# Recognition of UPF0102 protein TherJR_2027 by a nanobody

The target is UPF0102 protein TherJR_2027 from Eubacteriales.

Target sequence: MSKARLELGRKGEELAAEYLQRKGFRIIKQNYRCFFGEIDIVAVDKEYLVFVEVRTKSSAKFGTHAESITSRKIQKIRRVAECFLTCFPEQVNRKMRFDFVGVNLKSDKPQIEHYAGVF

Starting nanobody, numbered sequentially along the chain: QVQLVESGGGLVRTGGSLRLSCAASGSTSGLLPMKWYRQAPGLQREWIATILLSGKTYYASSVEGRFTGSRENEETVYLYLNNLEPEDTAVYYCEVFDLLSGRYYWGQGTQVTVSS

The predicted pose of the binder on its target:
């Protein structure tokens, strides 16, 4: 991954985390990683344990990407969530939710779209 | 769609044991950990166990040491109920979250009745 792509992704994740905090989420982990992959943000929103995927784009359209999840992505999400629950067993009784946050850095001001309960 | 079927309930005396089963069918490739709940008459459903895909199991304090969860495969889990007491009388349900549909599914429940 190029240096420019790494910096773009890091900035997008910082903005997503700040956005979610302003919405009242409590961030538990950023860039949670295990053998099977990673989740960009793991947070609590009321009774939900929320696994968040962040995509940073220069395009104005996020909806198609939020709805297009491959079977490989699904299996990765399942396994990483299992790793998380093993490491944070106090969370095993929470309802789970998977959110998508799109961050568009094309304009002067970042535009953030939050899709709750998507894959 | 996902369908869950619980089985293995019945009438047993105090101190007895039962094995409950939960089998998932349909589109099962997106399932997350299965959970066991129970509901006694007039009470709210109570979480009692979570069985991870690895088979690792976590328990509510009310049943820890007496109940044991296990996993046969991604679609089937068990709950072994040991040293049963009358307060364990309830309908036992399994629940699963399915990533593919974004929905929770519940089974019909299986009745466990513990007599003195």
């Amino acid at each position: 991954m190029s240096k420019a792509r790494l910096e773009l992704g890091r900035k997008g994740e910082e903005l997503a985390a700040e956005y979610l905090q302003r919405k009242g989420f409590r961030i538990i982990k950023q860039n949670y990683r295990c053998f099977f992959g990673e989740i960009d943000i793991v947070a609590v929103d009321k009774e939900y344990l929320v696994f968040v995927e962040v995509r940073t784009k220069s395009s104005a359209k996020f909806g198609t990407h939020a709805e297009s999840i491959t079977s490989r992505k699904i299996q990765k999400i399942r396994r990483v969530a299992e790793c998380f629950l093993t490491c944070f067993p106090e969370q095993v009784n929470r309802k789970m939710r998977f959110d998508f946050v799109g961050v568009n850095l094309k304009s002067d001001k970042p535009q953030i779209e939050h899709y709750a309960g998507v894959f | 769609q996902v369908q869950l079927v619980e089985s293995g309930g019945g009438l047993v005396r105090t101190g007895g044991s039962l094995r409950l089963s939960c089998a998932a069918s349909g589109s099962t490739s997106g399932l997350l950990p299965m959970k066991w709940y129970r509901q006694a008459p007039g009470l709210q459903r109570e979480w009692i166990a979570t069985i991870l895909l690895s088979g690792k199991t976590y328990y509510a304090s009310s049943v820890e040491g007496r109940f044991t969860g296990s996993r046969e495969n991604e679609e089937t889990v068990y709950l072994y109920l040991n040293n049963l007491e009358p307060e364990d009388t309830a309908v036992y349900y399994c629940e699963v979250f399915d990533l593919l549909s974004g929905r929770y599914y519940w089974g019909q429940g299986t009745q466990v009745t513990v007599s003195s």

All structures and binding outcomes described here are computational predictions, and none comes from an assay.

## The CDR2 edge and the CDR3 hydrophobic patch

Y58L is likely a major setback for binding. In the starting binder, Y58 of CDR2 lies against target P89 and V92. With leucine there, the model finds no reliable complex. A flat aromatic ring often packs well on proline, and a smaller, branched side chain may be unable to cover the same surface.

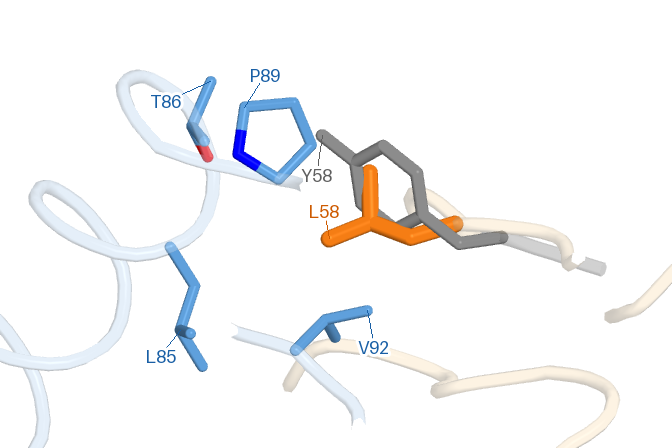
Y58L beside target P89 and V92, with the old side chain in gray, the new one in orange and target residues in blue. Only one of the repeated predictions is pictured each time, with dashes for its possible hydrogen bonds; the text counts only contacts that most of the models share.

In this model, L99I appears to leave the binder no better or worse at binding the target. L99 in CDR3 meets target I74, I77, R78, F98 and F119, a largely hydrophobic patch. Isoleucine keeps all of these except R78, which suggests that either isomer can fill the site. The starting sequence remains the working design.

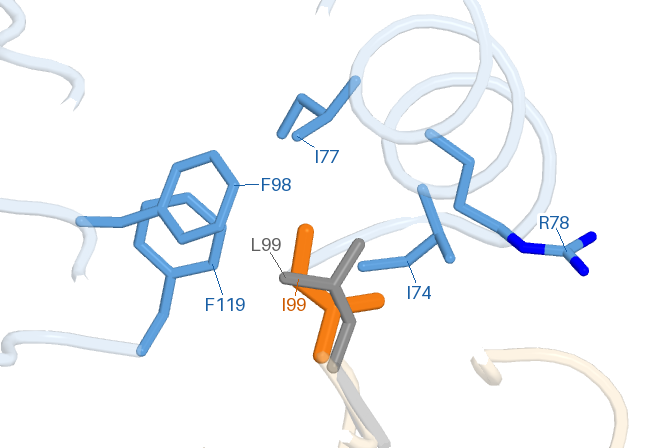
L99I among target I74, I77, R78, F98 and F119.

## The helix at target E82 and the loop at R94

The binder is changed by K35R+L52F+L53F. What follows for predicted binding is severe impairment. Originally, K35 in CDR1 hydrogen-bonds to the backbone of target R94, and L52 in CDR2 rests on target E82 and L85. L53 touches E82 and bonds to it through its own backbone. The variant has no dependable pose, and this result alone cannot single out a cause.

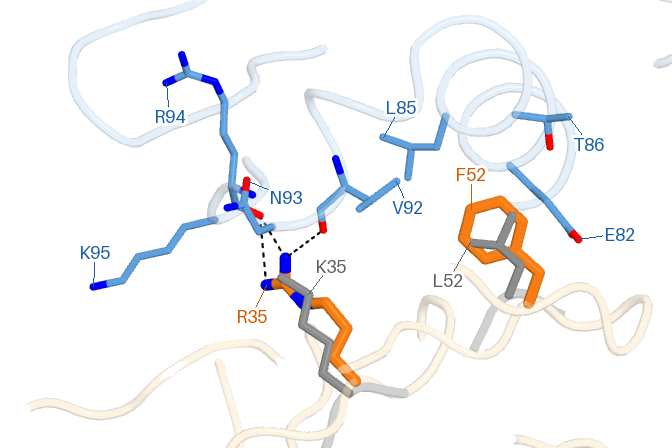
K35R and L52F near target E82, L85, V92 and R94.

If L52F is made alone, binding to the target is likely to be much poorer. The leucine's fit against target E82 and L85 gives way to an uncertain placement of the whole binder. A rigid ring may be too bulky against this helix, and this substitution could by itself account for the preceding loss.

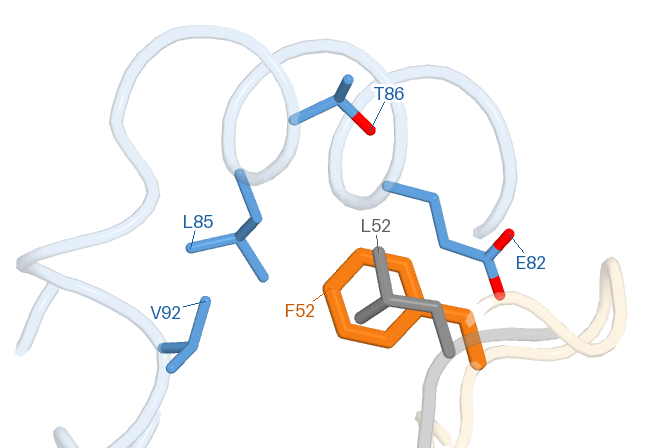
L52F beside target E82 and L85.

With L53R in place, the binder is predicted to fall far short of the working design. L53 sits against target E82, and arginine might seem a natural partner for that carboxylate, but no credible complex emerges. The nearby positive charge of target R78 could interfere, although there is no pose to confirm this.

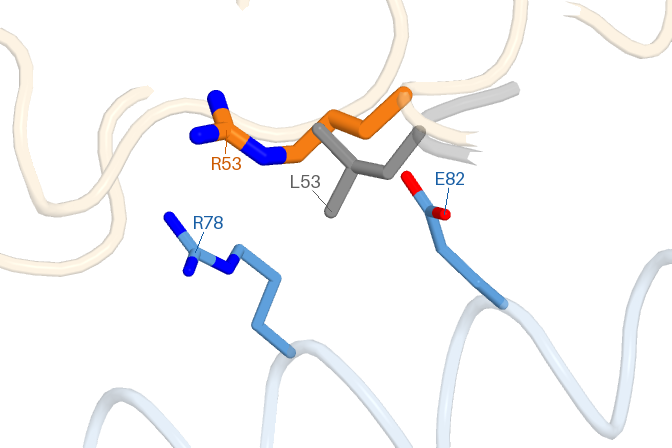
L53R near target R78 and E82.

K35R is likely a wash. Arginine preserves the lysine's hydrogen bond to the backbone of target R94 and adds one to the backbone of V92. Both side chains are long, positively charged donors suited to exposed carbonyls, and the extra bond brings no evident gain. The working design keeps K35.

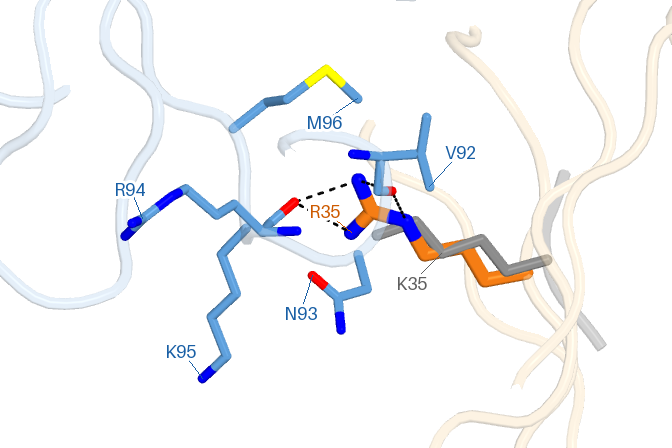
K35R beside target V92, N93 and R94.

## The strand around target M96

In this model, L32M+L99I+Y104F appears to leave the binder better at binding the target, and the variant becomes the working design. In CDR1, M32 retains the leucine's contacts with target R78 and M96 but loses F98. I99 covers the same patch as L99. In CDR3, F104 still lies on target K95, without the tyrosine's hydrogen bond to the M96 backbone.

Elsewhere, binder S54 gains backbone and side-chain hydrogen bonds to target E82, while binder P33 loses touch with that residue. The gain belongs to the combination, and these contacts do not reveal each substitution's share.

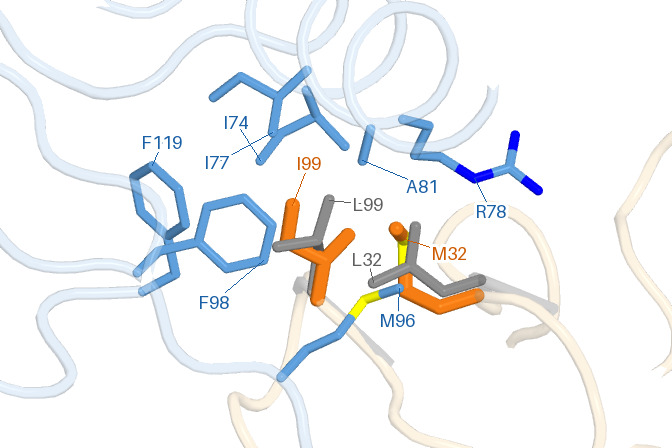
L99I and L32M near target I74, I77, R78, M96, F98 and F119.

The binder is next changed by P33L. The expected consequence is a severe loss of binding. Leucine contacts target M96 just as proline does. Binder K35 gains a bond to the backbone of target N93, and binder S54 loses its side-chain bond to E82. Such small shifts hardly explain the drop, so proline may matter chiefly by holding CDR1 in shape.

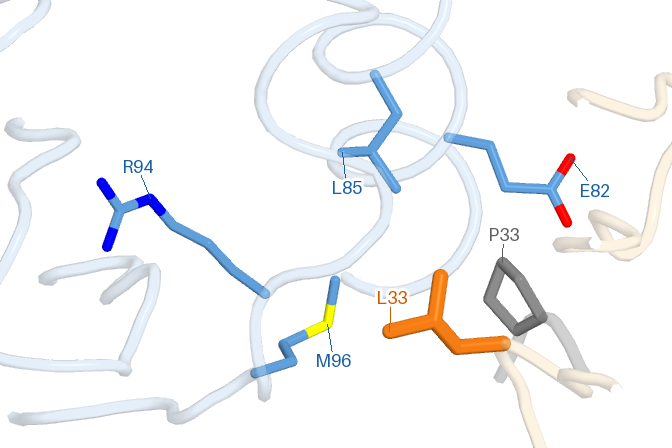
P33L near target E82, L85 and M96.

## The outer contacts of CDR2 and CDR1

If Y58F is made, binding is likely to be poorer. Phenylalanine keeps the tyrosine's packing on target P89 and V92, so the contacts do not account for the decline. Taken with Y58L, the result suggests that the ring helps hold the pose and that the hydroxyl contributes in some less visible way.

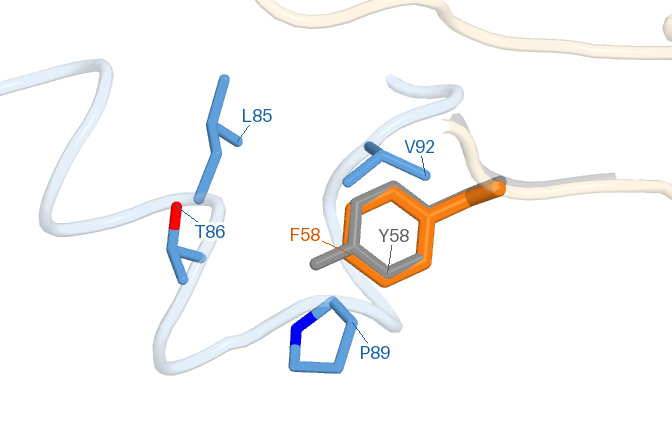
Y58F beside target P89 and V92.

With S29P+L31I+F97L in place, the binder appears to underperform the working design in predicted binding. S29 in CDR1 makes backbone hydrogen bonds to target Q75 and R78, whereas proline, which has no amide hydrogen, keeps only the R78 bond. I31 preserves its backbone bond to R78, and L97 in CDR3 still touches target M96 and F98.

Binder P33 regains target E82, but S54 loses its side-chain bond there, K35 leaves target N93 and I99 leaves target I77. The cost cannot be assigned to one substitution.

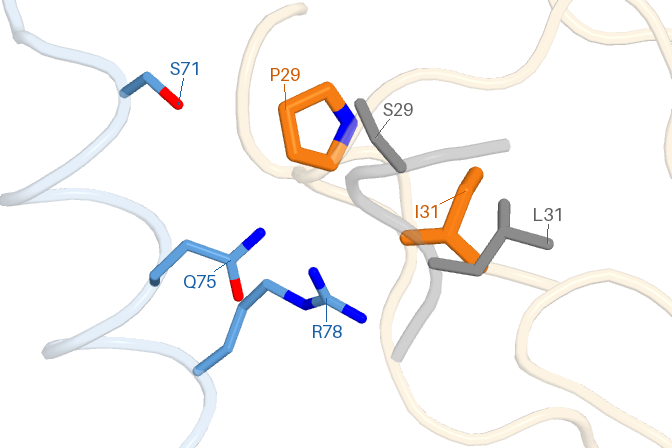
S29P and L31I near target S71, Q75 and R78.

## Where CDR2 and CDR3 meet the target helix

L52K+I99M+F104L is likely a serious setback, and the model cannot place the binder with confidence. The variant puts a charge where L52 meets target E82 and L85, a flexible chain where I99 fills the hydrophobic patch, and a smaller group where F104 covers target K95. Any of these could be costly, and the chance for lysine to pair with E82 does not rescue the set.

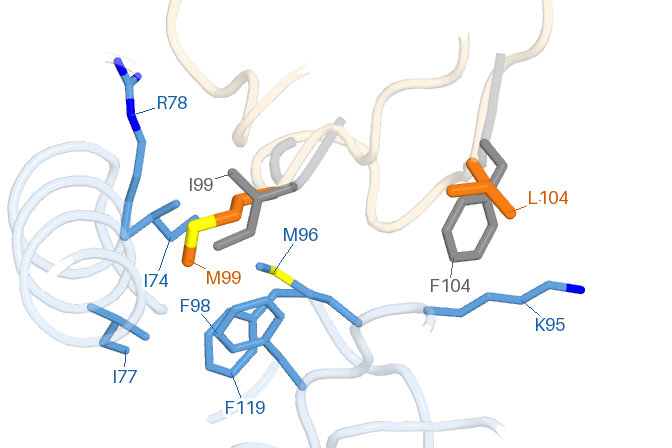
I99M and F104L near target I74, I77, K95, F98 and F119.

In this model, L53T+S54T+I99V appears to leave the binder far worse at binding. T53 adds a side-chain hydrogen bond to target E82 but gives up the leucine's packing on R78. T54 only grazes E82, to which serine was hydrogen-bonded. The shorter V99 keeps target I74 and F98 but no longer reaches I77, R78 or F119.

Binder L52 also comes away from target E82 and L85. Packing thus thins in both loops, which plausibly outweighs the new polar contact.

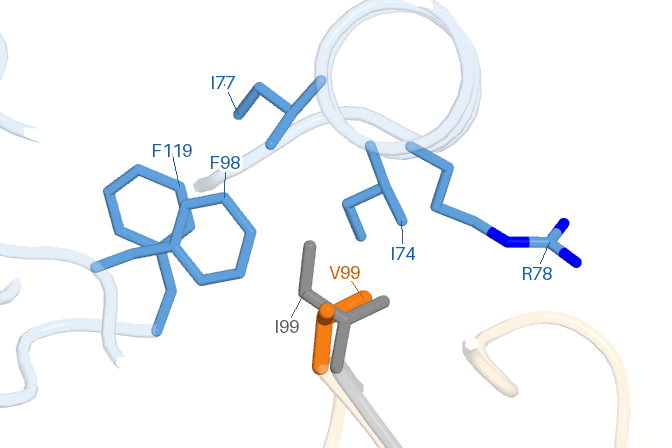
I99V among target I74, I77, R78, F98 and F119.

The binder is changed by S29A+L53I+S54N. What follows in the model is a steep fall in binding, with no trustworthy pose. In the working design, S29 bonds to target Q75 and R78, L53 packs on R78 and E82, and both L53 and S54 bond to E82. Many of these bonds use the binder's backbone, so even modest substitutions might disturb them by reshaping a loop. Which one matters is unresolved.

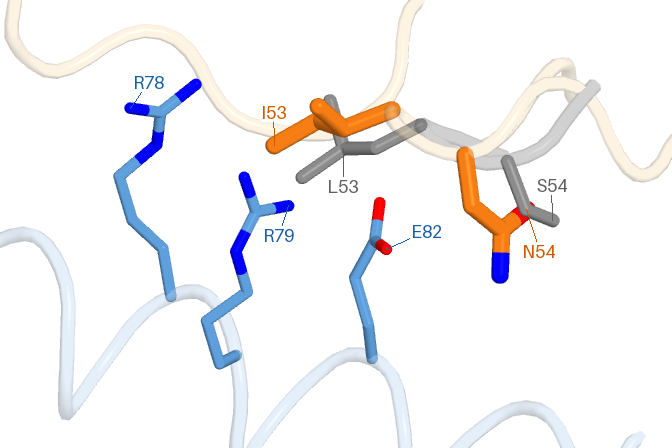
L53I and S54N near target R78, R79 and E82.

## CDR1 between helix and strand

If M32T is made, binding is likely to be weaker. Methionine spans target R78 and M96, while threonine reaches only M96. Binder K35 also loses target N93, and I99 loses target I77. A short, polar side chain probably leaves this space underfilled.

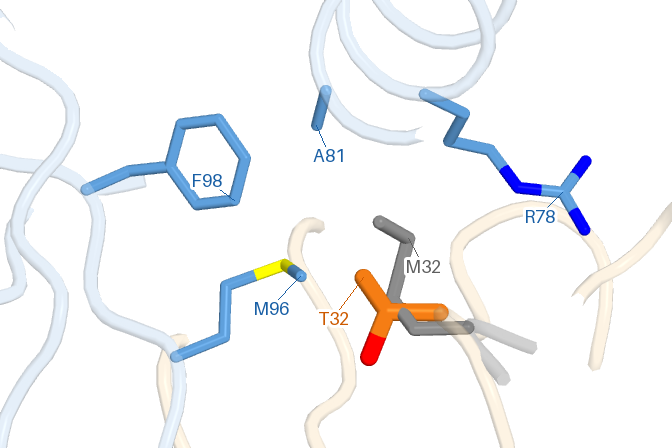
M32T near target R78, A81, M96 and F98.

With M32L in place, the binder is predicted to outbind the working design, and this return to the original leucine is carried forward. L32 keeps target M96 and exchanges R78 for R97. Binder F97 also gains target R97, F104 gains target M96, and K35 adds a bond to the backbone of target V92.

Some packing is lost, between K35 and target N93, T50 and target V92, and I99 and target F119. Leucine appears to seat the binder more closely along the strand, and the earlier triple substitution probably gained despite its methionine.

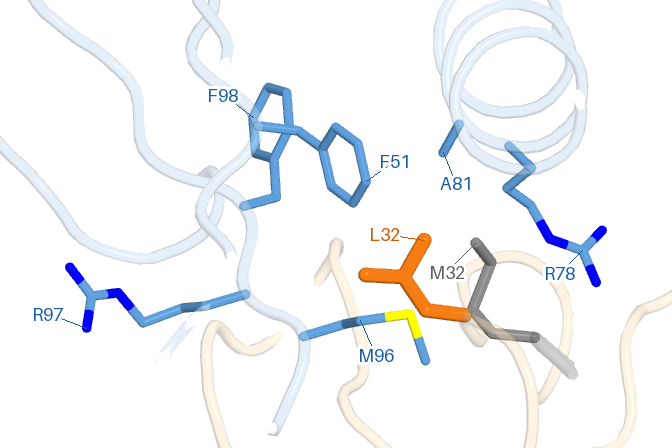
M32L near target F51, R78, M96, R97 and F98.

## Side chains along the helix and strand

L52F+L53F+F104Y is likely a large step backward. In the working design, L52 and L53 lie along the helix at target R78, E82 and L85, and F104 contacts target Y48, K95, M96 and R97. The variant yields no convincing complex. Because L52F was already highly damaging alone, the result says little about tyrosine at position 104.

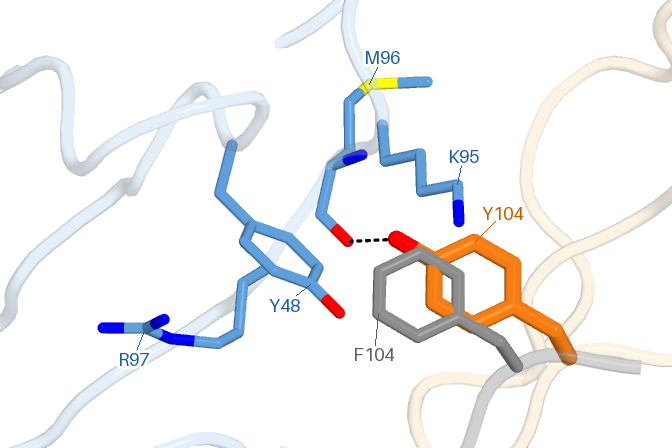
F104Y near target Y48, K95, M96 and R97.

In this model, L31Y+T50M+L53H appears to leave the binder much worse at binding. Y31 keeps the backbone bond to target R78. In CDR2, M50 trades the threonine's hydrogen bond to the backbone of target V92 for packing on L85, V92 and M96. H53 adds a hydrogen bond to R78 and packing on E82.

Binder E95 gains a salt bridge to target K95, while binder W106 leaves that lysine and S54 loses its backbone bond to target E82. The lost hydrogen bonds may matter, but the contacts offer no clear explanation. A busier interface is not necessarily a better one.

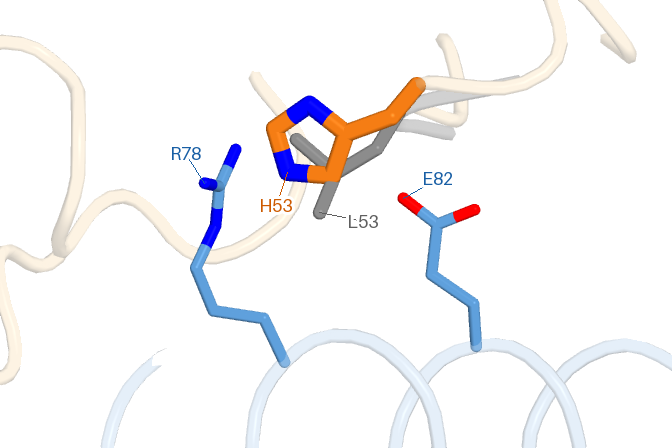
L53H beside target R78 and E82.

The binder is changed by S29L. The predicted effect is a drastic weakening of binding. S29 bonds to target R78 through its backbone, which leucine could in principle also do, yet the pose becomes uncertain. The variants with proline or alanine here also lost ground, though alongside other substitutions. Serine may therefore support the local turn or suit its polar surroundings.

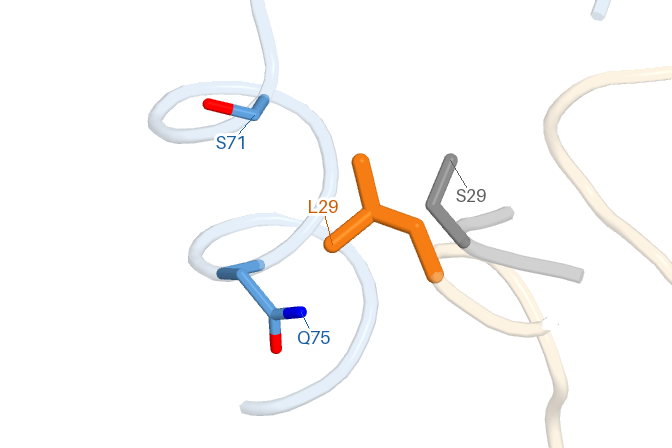
S29L near target S71 and Q75.

If L31W+P33I+I99Y is made, binding is likely to be far poorer. Before the change, L31 bonds to target R78 through its backbone and P33 touches target M96. I99 packs on target I74, I77 and F98 and makes a backbone-to-backbone hydrogen bond with V118. No reliable arrangement is found for the variant. Crowding by the new rings and removal of the proline are both plausible causes.

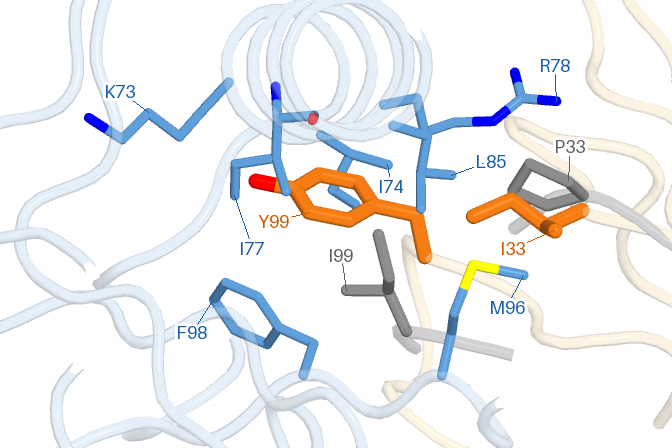
I99Y and P33I, laid onto the earlier design's pose, near target I74, I77, L85, M96 and F98.

## The interface as a whole

The best design overall carries L99I+Y104F. It is predicted to bind far better than the starting nanobody, and its interface is modelled with confidence. Since L99I alone was neutral, the gain points to Y104F, at least in the presence of I99.

Final sequence: QVQLVESGGGLVRTGGSLRLSCAASGSTSGLLPMKWYRQAPGLQREWIATILLSGKTYYASSVEGRFTGSRENEETVYLYLNNLEPEDTAVYYCEVFDILSGRFYWGQGTQVTVSS

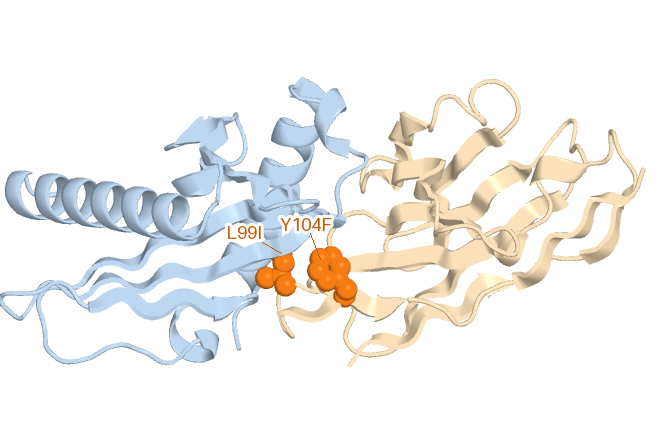
The whole final complex, with the target in pale blue, the binder in pale orange and the side chains that differ from the start as orange spheres.

The predictions favor a binder that packs closely on both the target's helix and its strand around M96. On the strand side, they favor leucine at binder position 32, proline at 33 and phenylalanine at 104, with F97 retained. Position 99 suits isoleucine, or the original leucine, against target I74, I77 and F98. Position 35 accepts lysine or arginine as a donor to the target backbone, and T50 supplies a neighboring bond to V92.

Along the helix, the favored designs keep L52 and L53, with backbone bonds from binder residues 53 and 54 to target E82. Target R78 is held by the backbones of S29 and L31 and by a salt bridge from binder E74. Position 58 prefers a full tyrosine over target P89 and V92.

The predictions argue against phenylalanine at 52, arginine at 53, leucine at 29, 33 or 58, and threonine at 32. They also give no reason to add bulk or hydrogen bonds for their own sake, since several variants gain contacts without any gain in predicted binding.